# Shaping a minibinder for a MarR-family regulator

The target, a MarR-family DNA-binding transcriptional regulator from Pseudomonadota: MKDTISNDLAAVPQIDEMLCFSIYSAGHAFNQLYRPLLDELDLTYPQFLVMTALWARDDRTVKDLGETLFLDSSTLTPLLKRLENVGLVTRNRNPADERQVLLRLTKKGQALKSRAGHVFDCIGKAVGLDAETVSKIRDTIASLRDNIHKKNKDES

The starting binder, 65 residues long: DLEKAKELMDRAWDLSMYAVYVLGPNPNYSEEEKRFKEAIMDEAVDVQDEAFRYLREYRRRKRAQ

In silico complex, binder last:
């Protein structure tokens, strides 16, 4: 073996130069910020994502919601049953297509939106960036995700 | 009481994030892996429901005082 550690080290980036670490650590920071805020609403993070999506546009199919949130049936079915059981949403077969399950907010689920406003305000203040910067970061991260998904698919 | 409820809510959070974030979606999961992931989320929901019962009882008692 003629390869040396110095050759390997010359190719190794610093931790703060690794994009994957930047995303990992930022994601952890978001989770720590959300946890106490969502505890006040009696919601877990994926439950909050579902509610947020429905507050923006109600009456969605479970399939559409799963695609939007990057959640599969293994996680969606139990969390949706919980949201229904605590009275925040209803699940009904689409009369126009019985293969589809429609999600709709209840009055209780709609009323929870006003209490969630505090969560959105706290997140916005903690992020502390203007709307243009947030939009550019969001779009760039989405492009990164799509590129990596394409690479993973091409190598399967 | 509040301390027990918080402990349970923390556990429910951790379990749910493990299922959705660490395991994540994967179209190539085996049936065993799918059942395991679903079982983790079922446990998260069960623990969350237990925590919610403690919180509702605490809030009811505080209002009665």
């Amino acid at each position: 073996m003629k390869d040396t550690i110095s050759n390997d080290l010359a190719a190794v980036p610093q931790i703060d130069e690794m994009l994957c670490f930047s995303i990992y650590s930022a994601g952890h920071a978001f989770n720590q910020l959300y946890r106490p805020l969502l505890d006040e609403l009696d919601l877990t993070y994926p439950q909050f994502l579902v509610m947020t999506a429905l507050w923006a546009r109600d009456d969605r199919t479970v399939k559409d919601l799963g695609e939007t949130l990057f959640l599969d049936s293994s996680t969606l079915t139990p969390l949706l049953k919980r949201l229904e059981n605590v009275g925040l949403v209803t699940r009904n077969r689409n009369p126009a297509d019985e293969r589809q399950v429609l999600l709709r907010l209840t009055k209780k689920g709609q009323a929870l939106k006003s209490r969630a406003g505090h969560v959105f305000d706290c997140i916005g203040k903690a992020v502390g960036l203007d709307a243009e910067t947030v939009s550019k970061i969001r779009d760039t991260i989405a492009s990164l995700r799509d590129n990596i998904h394409k690479k993973n698919k091409d190598e399967s | 009481d509040l301390e027990k409820a918080k402990e349970l809510m923390d556990r429910a959070w951790d379990l749910s994030m493990y299922a959705v974030y660490v395991l994540g979606p994967n179209p190539n999961y085996s049936e065993e892996e799918k059942r395991f992931k679903e079982a983790i989320m079922d446990e998260a929901v069960d623990v969350q429901d237990e925590a919610f019962r403690y919180l509702r009882e605490y809030r009811r008692r505080k209002r009665a005082q």

The site spans target helices and loops, mixing nonpolar surface (Y34, L38, Y45, P46, L71, P78) with charged side chains (R35, D39, D42, D72, R82). The binder meets it with two helices and their connecting loop.

All structures and outcomes here are computed, not measured. Each candidate makes several swaps in the baseline, the best design so far. Swapped residues always belong to the binder.

## Candidate 1

Do M9->F, A12->R and P25->H tighten binding?

No, predicted binding is far weaker. In the baseline, P25 rests against target D72, while binder M9 and A12 graze target D39, D42 and T44. Bulkier side chains may crowd this edge, but the candidate cannot be placed reliably enough to tell.

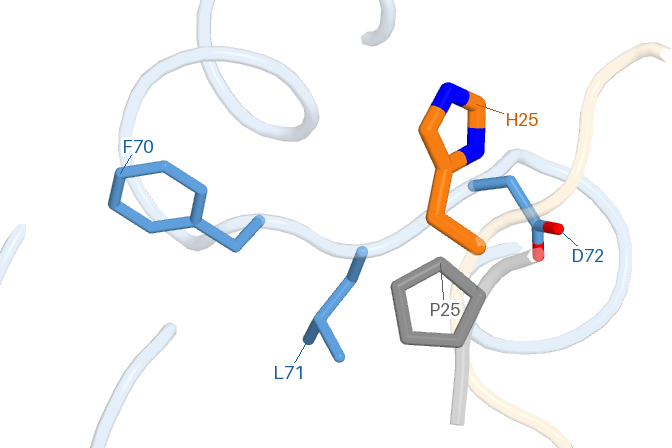
P25->H beside target F70, L71 and D72, with the old side chain gray, the new one orange and target residues blue. Throughout, dashed lines are the polar contacts of just the one model drawn; the description keeps to bonds found in a majority of the models.

## Candidate 2

How would A12->T, P25->E and L55->V change engagement with the target?

They weaken it in the prediction. Glutamate replaces the proline next to target D72, so repulsion is plausible, though the new pose is uncertain. Binder A12 and L55 originally only brush target T44 and D42.

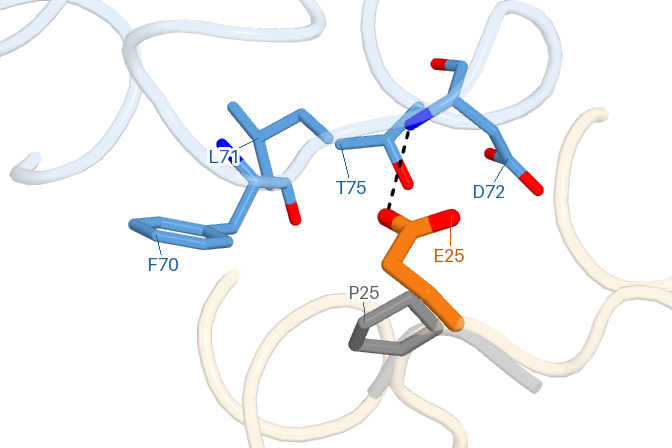
P25->E near target F70, L71, D72 and T75.

## Candidate 3

True or false: D14->G, V20->Y, Q48->R and F52->L would outperform the baseline?

False, the candidate is expected to fall far short. The swaps remove D14's salt bridge to target R35 and replace Q48, which hydrogen-bonds to target Q47 and the backbone of target D42. Two nonpolar contact residues also change, and without a dependable pose the blame cannot be divided.

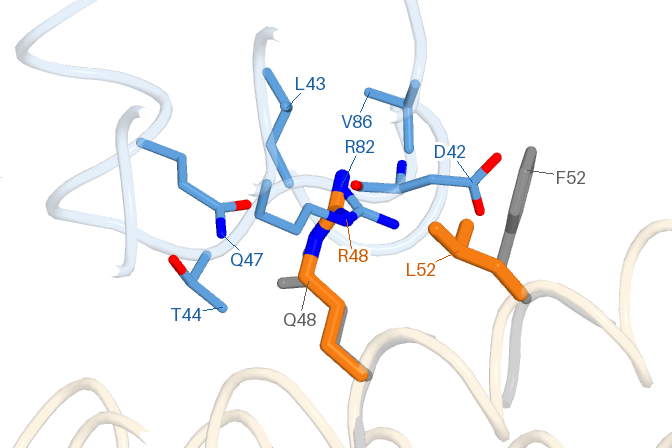
Q48->R and F52->L laid onto the baseline pose, near target D42, Q47 and R82.

## Candidate 4

Where do A12->L, M41->H and F52->K rank against the baseline?

Far below it in predicted binding. M41 originally lies against target T75 and P78, and F52 against target D42. Histidine may substitute poorly for flexible, nonpolar methionine, but no clear binding arrangement emerges.

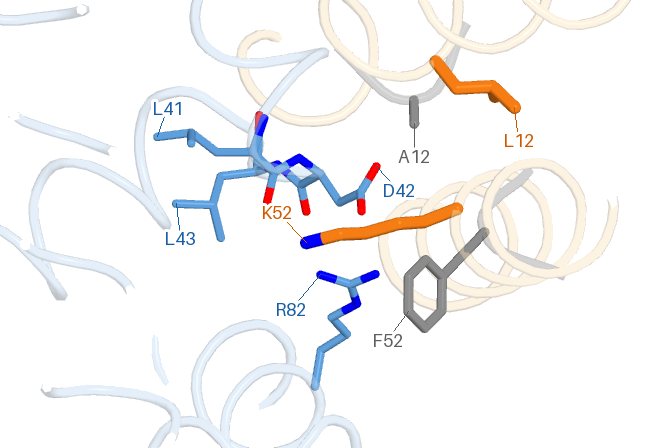
F52->K and A12->L laid onto the baseline pose, near target L41, D42, L43 and R82.

## Candidate 5

Does the binder hold more tightly with P25->A, K37->M and E38->D?

No, modelled binding is much weaker. Methionine cannot keep K37's salt bridge to target D72, a likely cost. The other swaps alter residues touching target D72 and S74, and the new contacts remain unresolved.

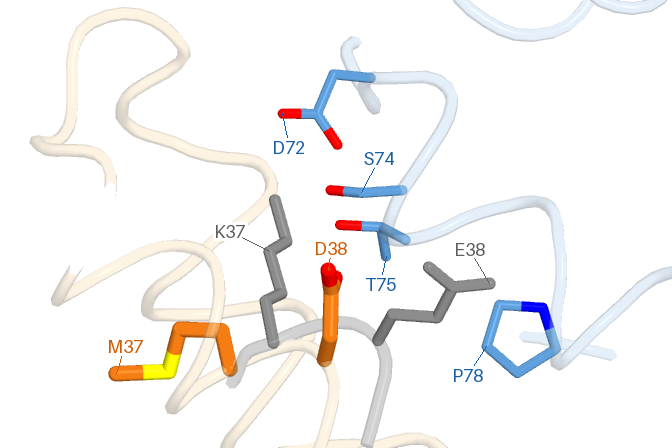
K37->M and E38->D near target D72, S74, T75 and P78.

## Candidate 6

What do P25->Y, D46->R and F52->V do to engagement?

They strengthen predicted engagement, and all three enter the baseline. Y25 and V52 keep their predecessors' contacts with target D72 and D42, while R46 has no steady partner. Binder K37 loses touch with target T75, and binder V45 with target P78. Tyrosine may offer the target loop a broader surface, but the contacts do not clearly explain the gain.

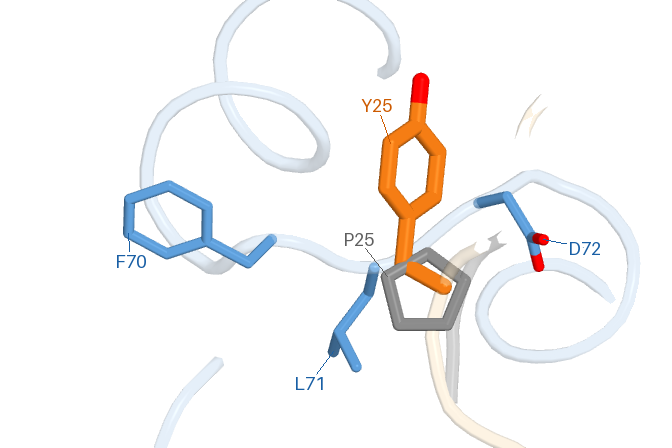
P25->Y beside target F70, L71 and D72.

## Candidate 7

True or false: S16->M, K34->T and Q48->N would beat the baseline?

False, computed binding drops sharply. Small S16 fits against target T44 and P46, where methionine may lack room, and asparagine may be too short for Q48's hydrogen bonds. K34 only skims target S74. No trustworthy pose is available to check these ideas.

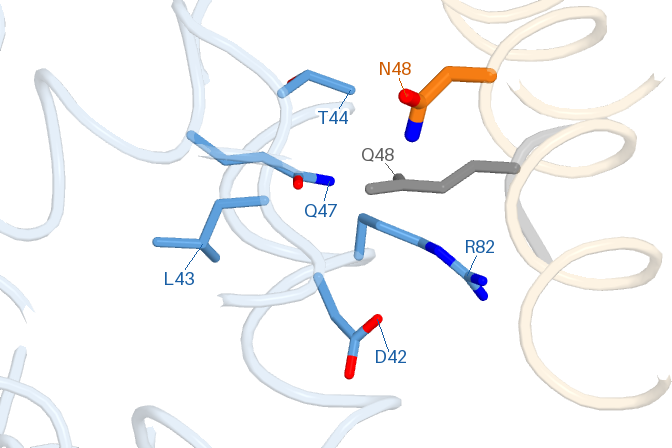
Q48->N near target D42, Q47 and R82.

## Candidate 8

How should K6->L, D10->E and M17->F be ranked?

Far below the baseline, by prediction. There, K6 and D10 form salt bridges with target D39 and R35, and M17 leans on target Y45. Leucine forfeits the first bridge, and a rigid ring may fit worse than methionine, though the candidate's placement is uncertain.

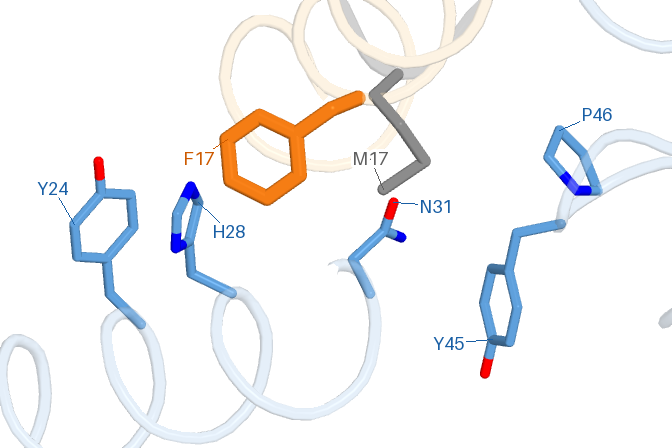
M17->F near target N31, Y45 and P46.

## Candidate 9

Is binding tighter with D10->Y, V45->E and Q48->D?

No, it is predicted to be far weaker. Tyrosine gives up D10's salt bridge to target R35. V45 and Q48 both touch target R82, which might welcome acids, but position 48 also borders acidic target D42. The new contacts cannot be assigned reliably.

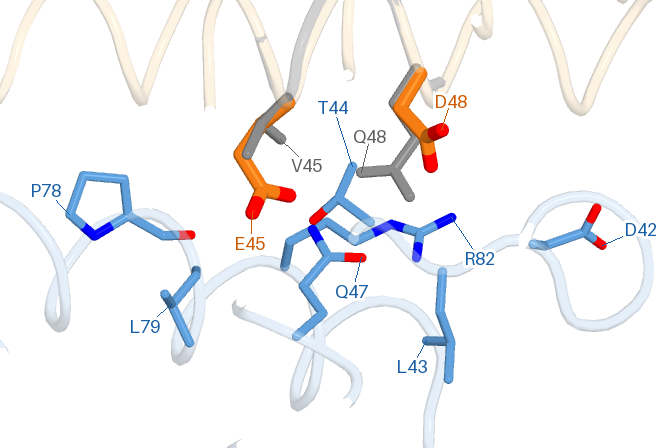
Q48->D and V45->E laid onto the baseline pose, near target D42, Q47, P78 and R82.

## Candidate 10

How would Y21->Q, V45->I and A51->G affect engagement?

Modelled engagement strengthens, and all three carry forward. I45 touches target P78 as well as R82, so its extra carbon plausibly fills a gap. Q21 grazes target N31 where tyrosine grazes target Y24, and G51 makes no lasting contact. Binder R59 gains a hydrogen bond to target D39's backbone, while binder S16 loses target T44.

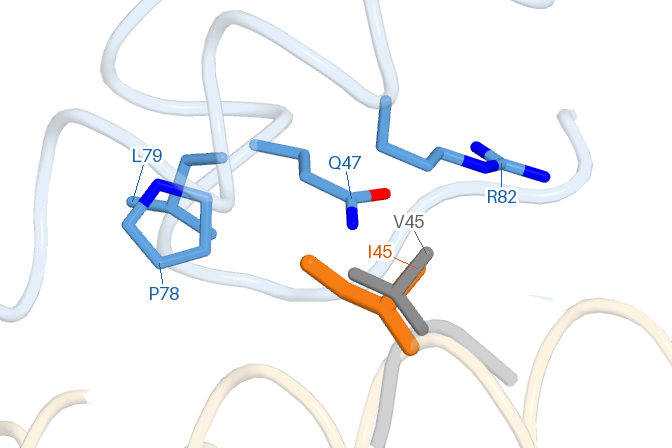
V45->I near target Q47, P78, L79 and R82.

## Candidate 11

True or false: D10->S, Y29->A and D42->E would outperform the baseline?

True in the prediction, making this the new baseline. S10 trades a salt bridge with target R35 for a hydrogen bond and removes a negative charge near target D39, probably easing repulsion. The longer E42 settles against target P78, while A29 has no steady partner. Binder N26 gains a backbone hydrogen bond to target D72, though binder M41 loses target L79.

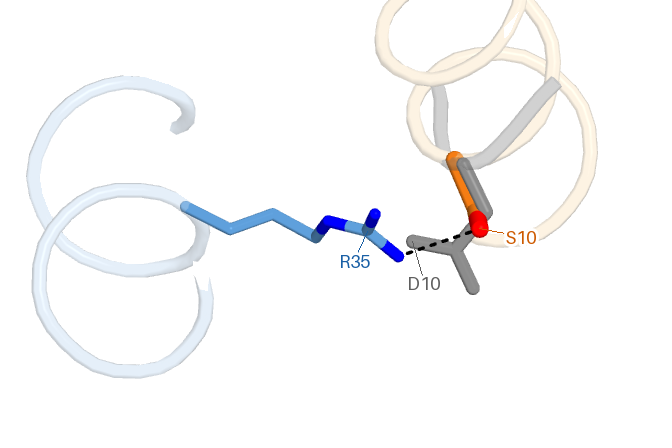
D10->S beside target R35.

## Candidate 12

Where do A12->M, Y25->W, K34->R and D49->E place the binder?

Far below the baseline in computed binding. Y25 by now covers target F70, L71 and D72, and D49 pairs with target R82. Every swap enlarges a side chain, suggesting crowding, but no convincing pose confirms it.

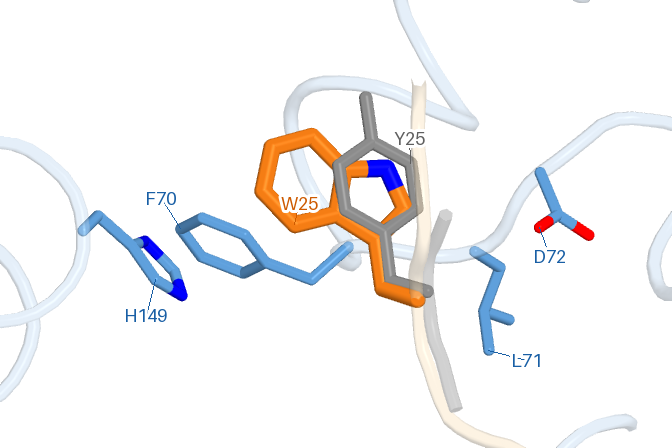
Y25->W near target F70, L71, D72 and H149.

## Candidate 13

Do I45->Y, Q48->E and R59->M give a tighter grip?

No, a much weaker one is expected. Tyrosine may overfill I45's space at target P78 and R82, glutamate lacks Q48's hydrogen-bond donor, and methionine cannot keep R59's salt bridge to target D42. How this candidate would sit is unclear.

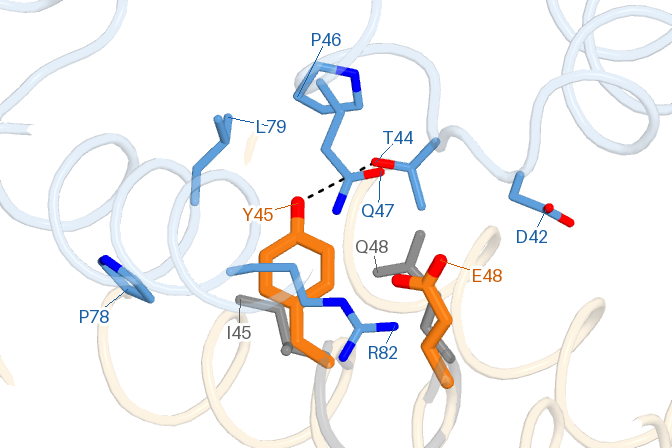
I45->Y and Q48->E near target D42, Q47, P78 and R82.

## Candidate 14

How does engagement respond to M17->Q, I45->M, Q48->E and V52->F?

It weakens greatly in the model. E48 gains a salt bridge to target R82 but loses the bond to target D42's backbone, probably because a carboxylate cannot donate to a carbonyl. Q17 exchanges contact with target Y45 for a hydrogen bond to target N31, M45 shifts from target P78 to L79, and F52 still meets target D42. Binder N26 also loses its bond to target D72.

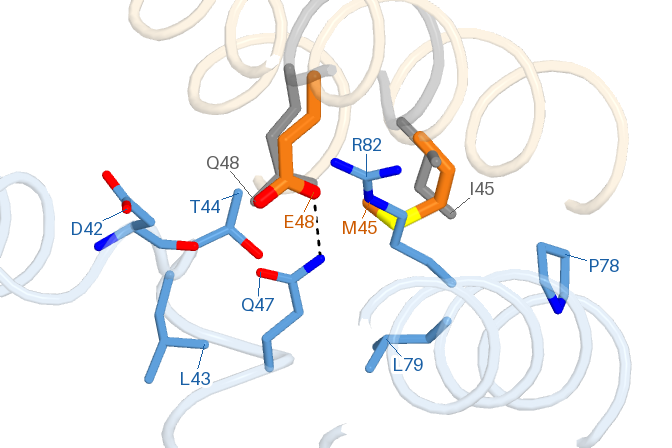
Q48->E and I45->M near target D42, Q47, P78, L79 and R82.

## Candidate 15

True or false: S16->D, A19->E and Q48->Y would surpass the baseline?

False, predicted binding is far poorer. D16, E19 and Y48 hydrogen-bond to target T44, T75 and D39 respectively, yet Q48's original bonds disappear and E19 sits near like-charged target D72. Binder V20 loses target L71 and T75, and binder W13 loses target N31. The new contacts apparently cannot offset these costs.

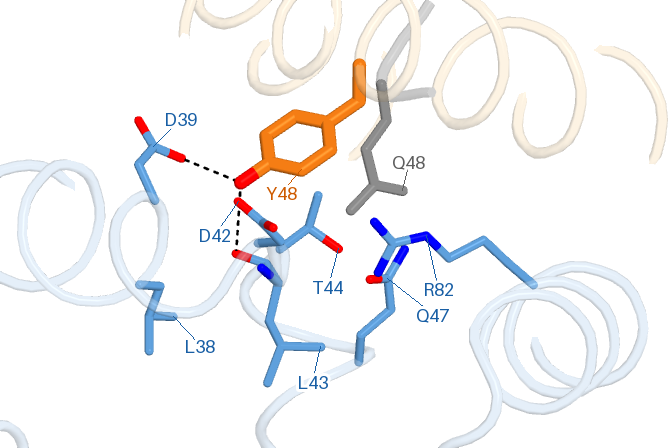
Q48->Y near target D39, D42, L43, T44 and Q47.

## Candidate 16

How do E7->R, E31->P, F36->Y and A44->G rank?

Above the baseline in predicted binding, so all four are kept. None touches the target steadily, before or after. Elsewhere, binder K37, E38 and M41 gain contact with target D72, P78 and L79 respectively, while binder V20 loses target T75. The benefit may be indirect, through helix positioning or reduced negative charge.

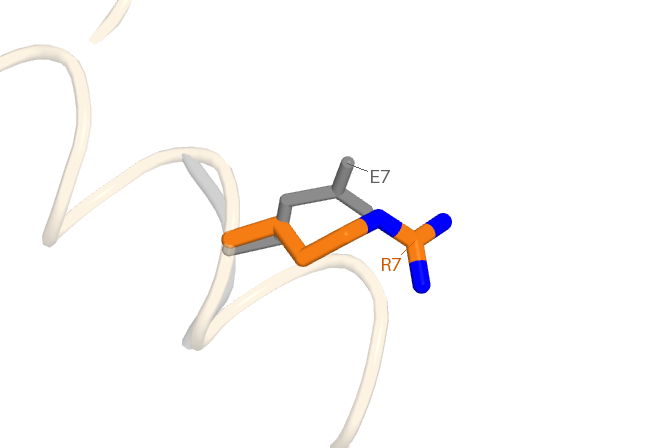
E7->R, with no target residue close enough to draw.

## What does this target want?

Candidate 16 is the best overall, with far better predicted binding than the start. It carries the swaps of candidates 6, 10, 11 and 16.

Final sequence: DLEKAKRLMSRAWDLSMYAVQVLGYNPNASPEEKRYKEAIMEEGIRVQDEGVRYLREYRRRKRAQ

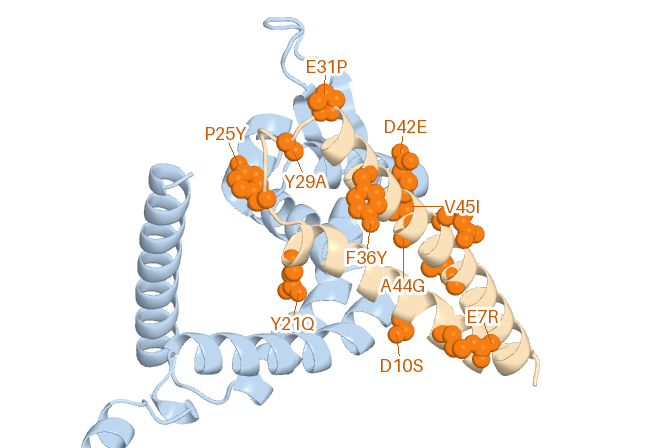
The final complex, with the target pale blue, the binder pale orange and side chains that differ from the start as orange spheres.

No swap is tested alone, so individual preferences are inferences. On helix 1, the predictions favor designs that keep aromatic W13 against target Y34, L38 and Y45, acidic D14 at target R35, and small S16 with nonpolar M17 and V20 around target Y45 and P46. Neutral S10 appears to suit the neighborhood of target D39. In the binder's loop, they favor Y25 over target F70, L71 and D72.

On helix 2, they favor nonpolar M41 and I45 at target P78, with K37 and D49 supplying opposite charges to target D72 and R82. Binder Q48 seems to offer the reach and amide needed for target Q47 and D42's backbone, since every candidate replacing it fares far worse.

The predictions argue against losing that glutamine, placing acids near target D72, enlarging binder A12 or S16, and trading established nonpolar contacts for extra polar ones.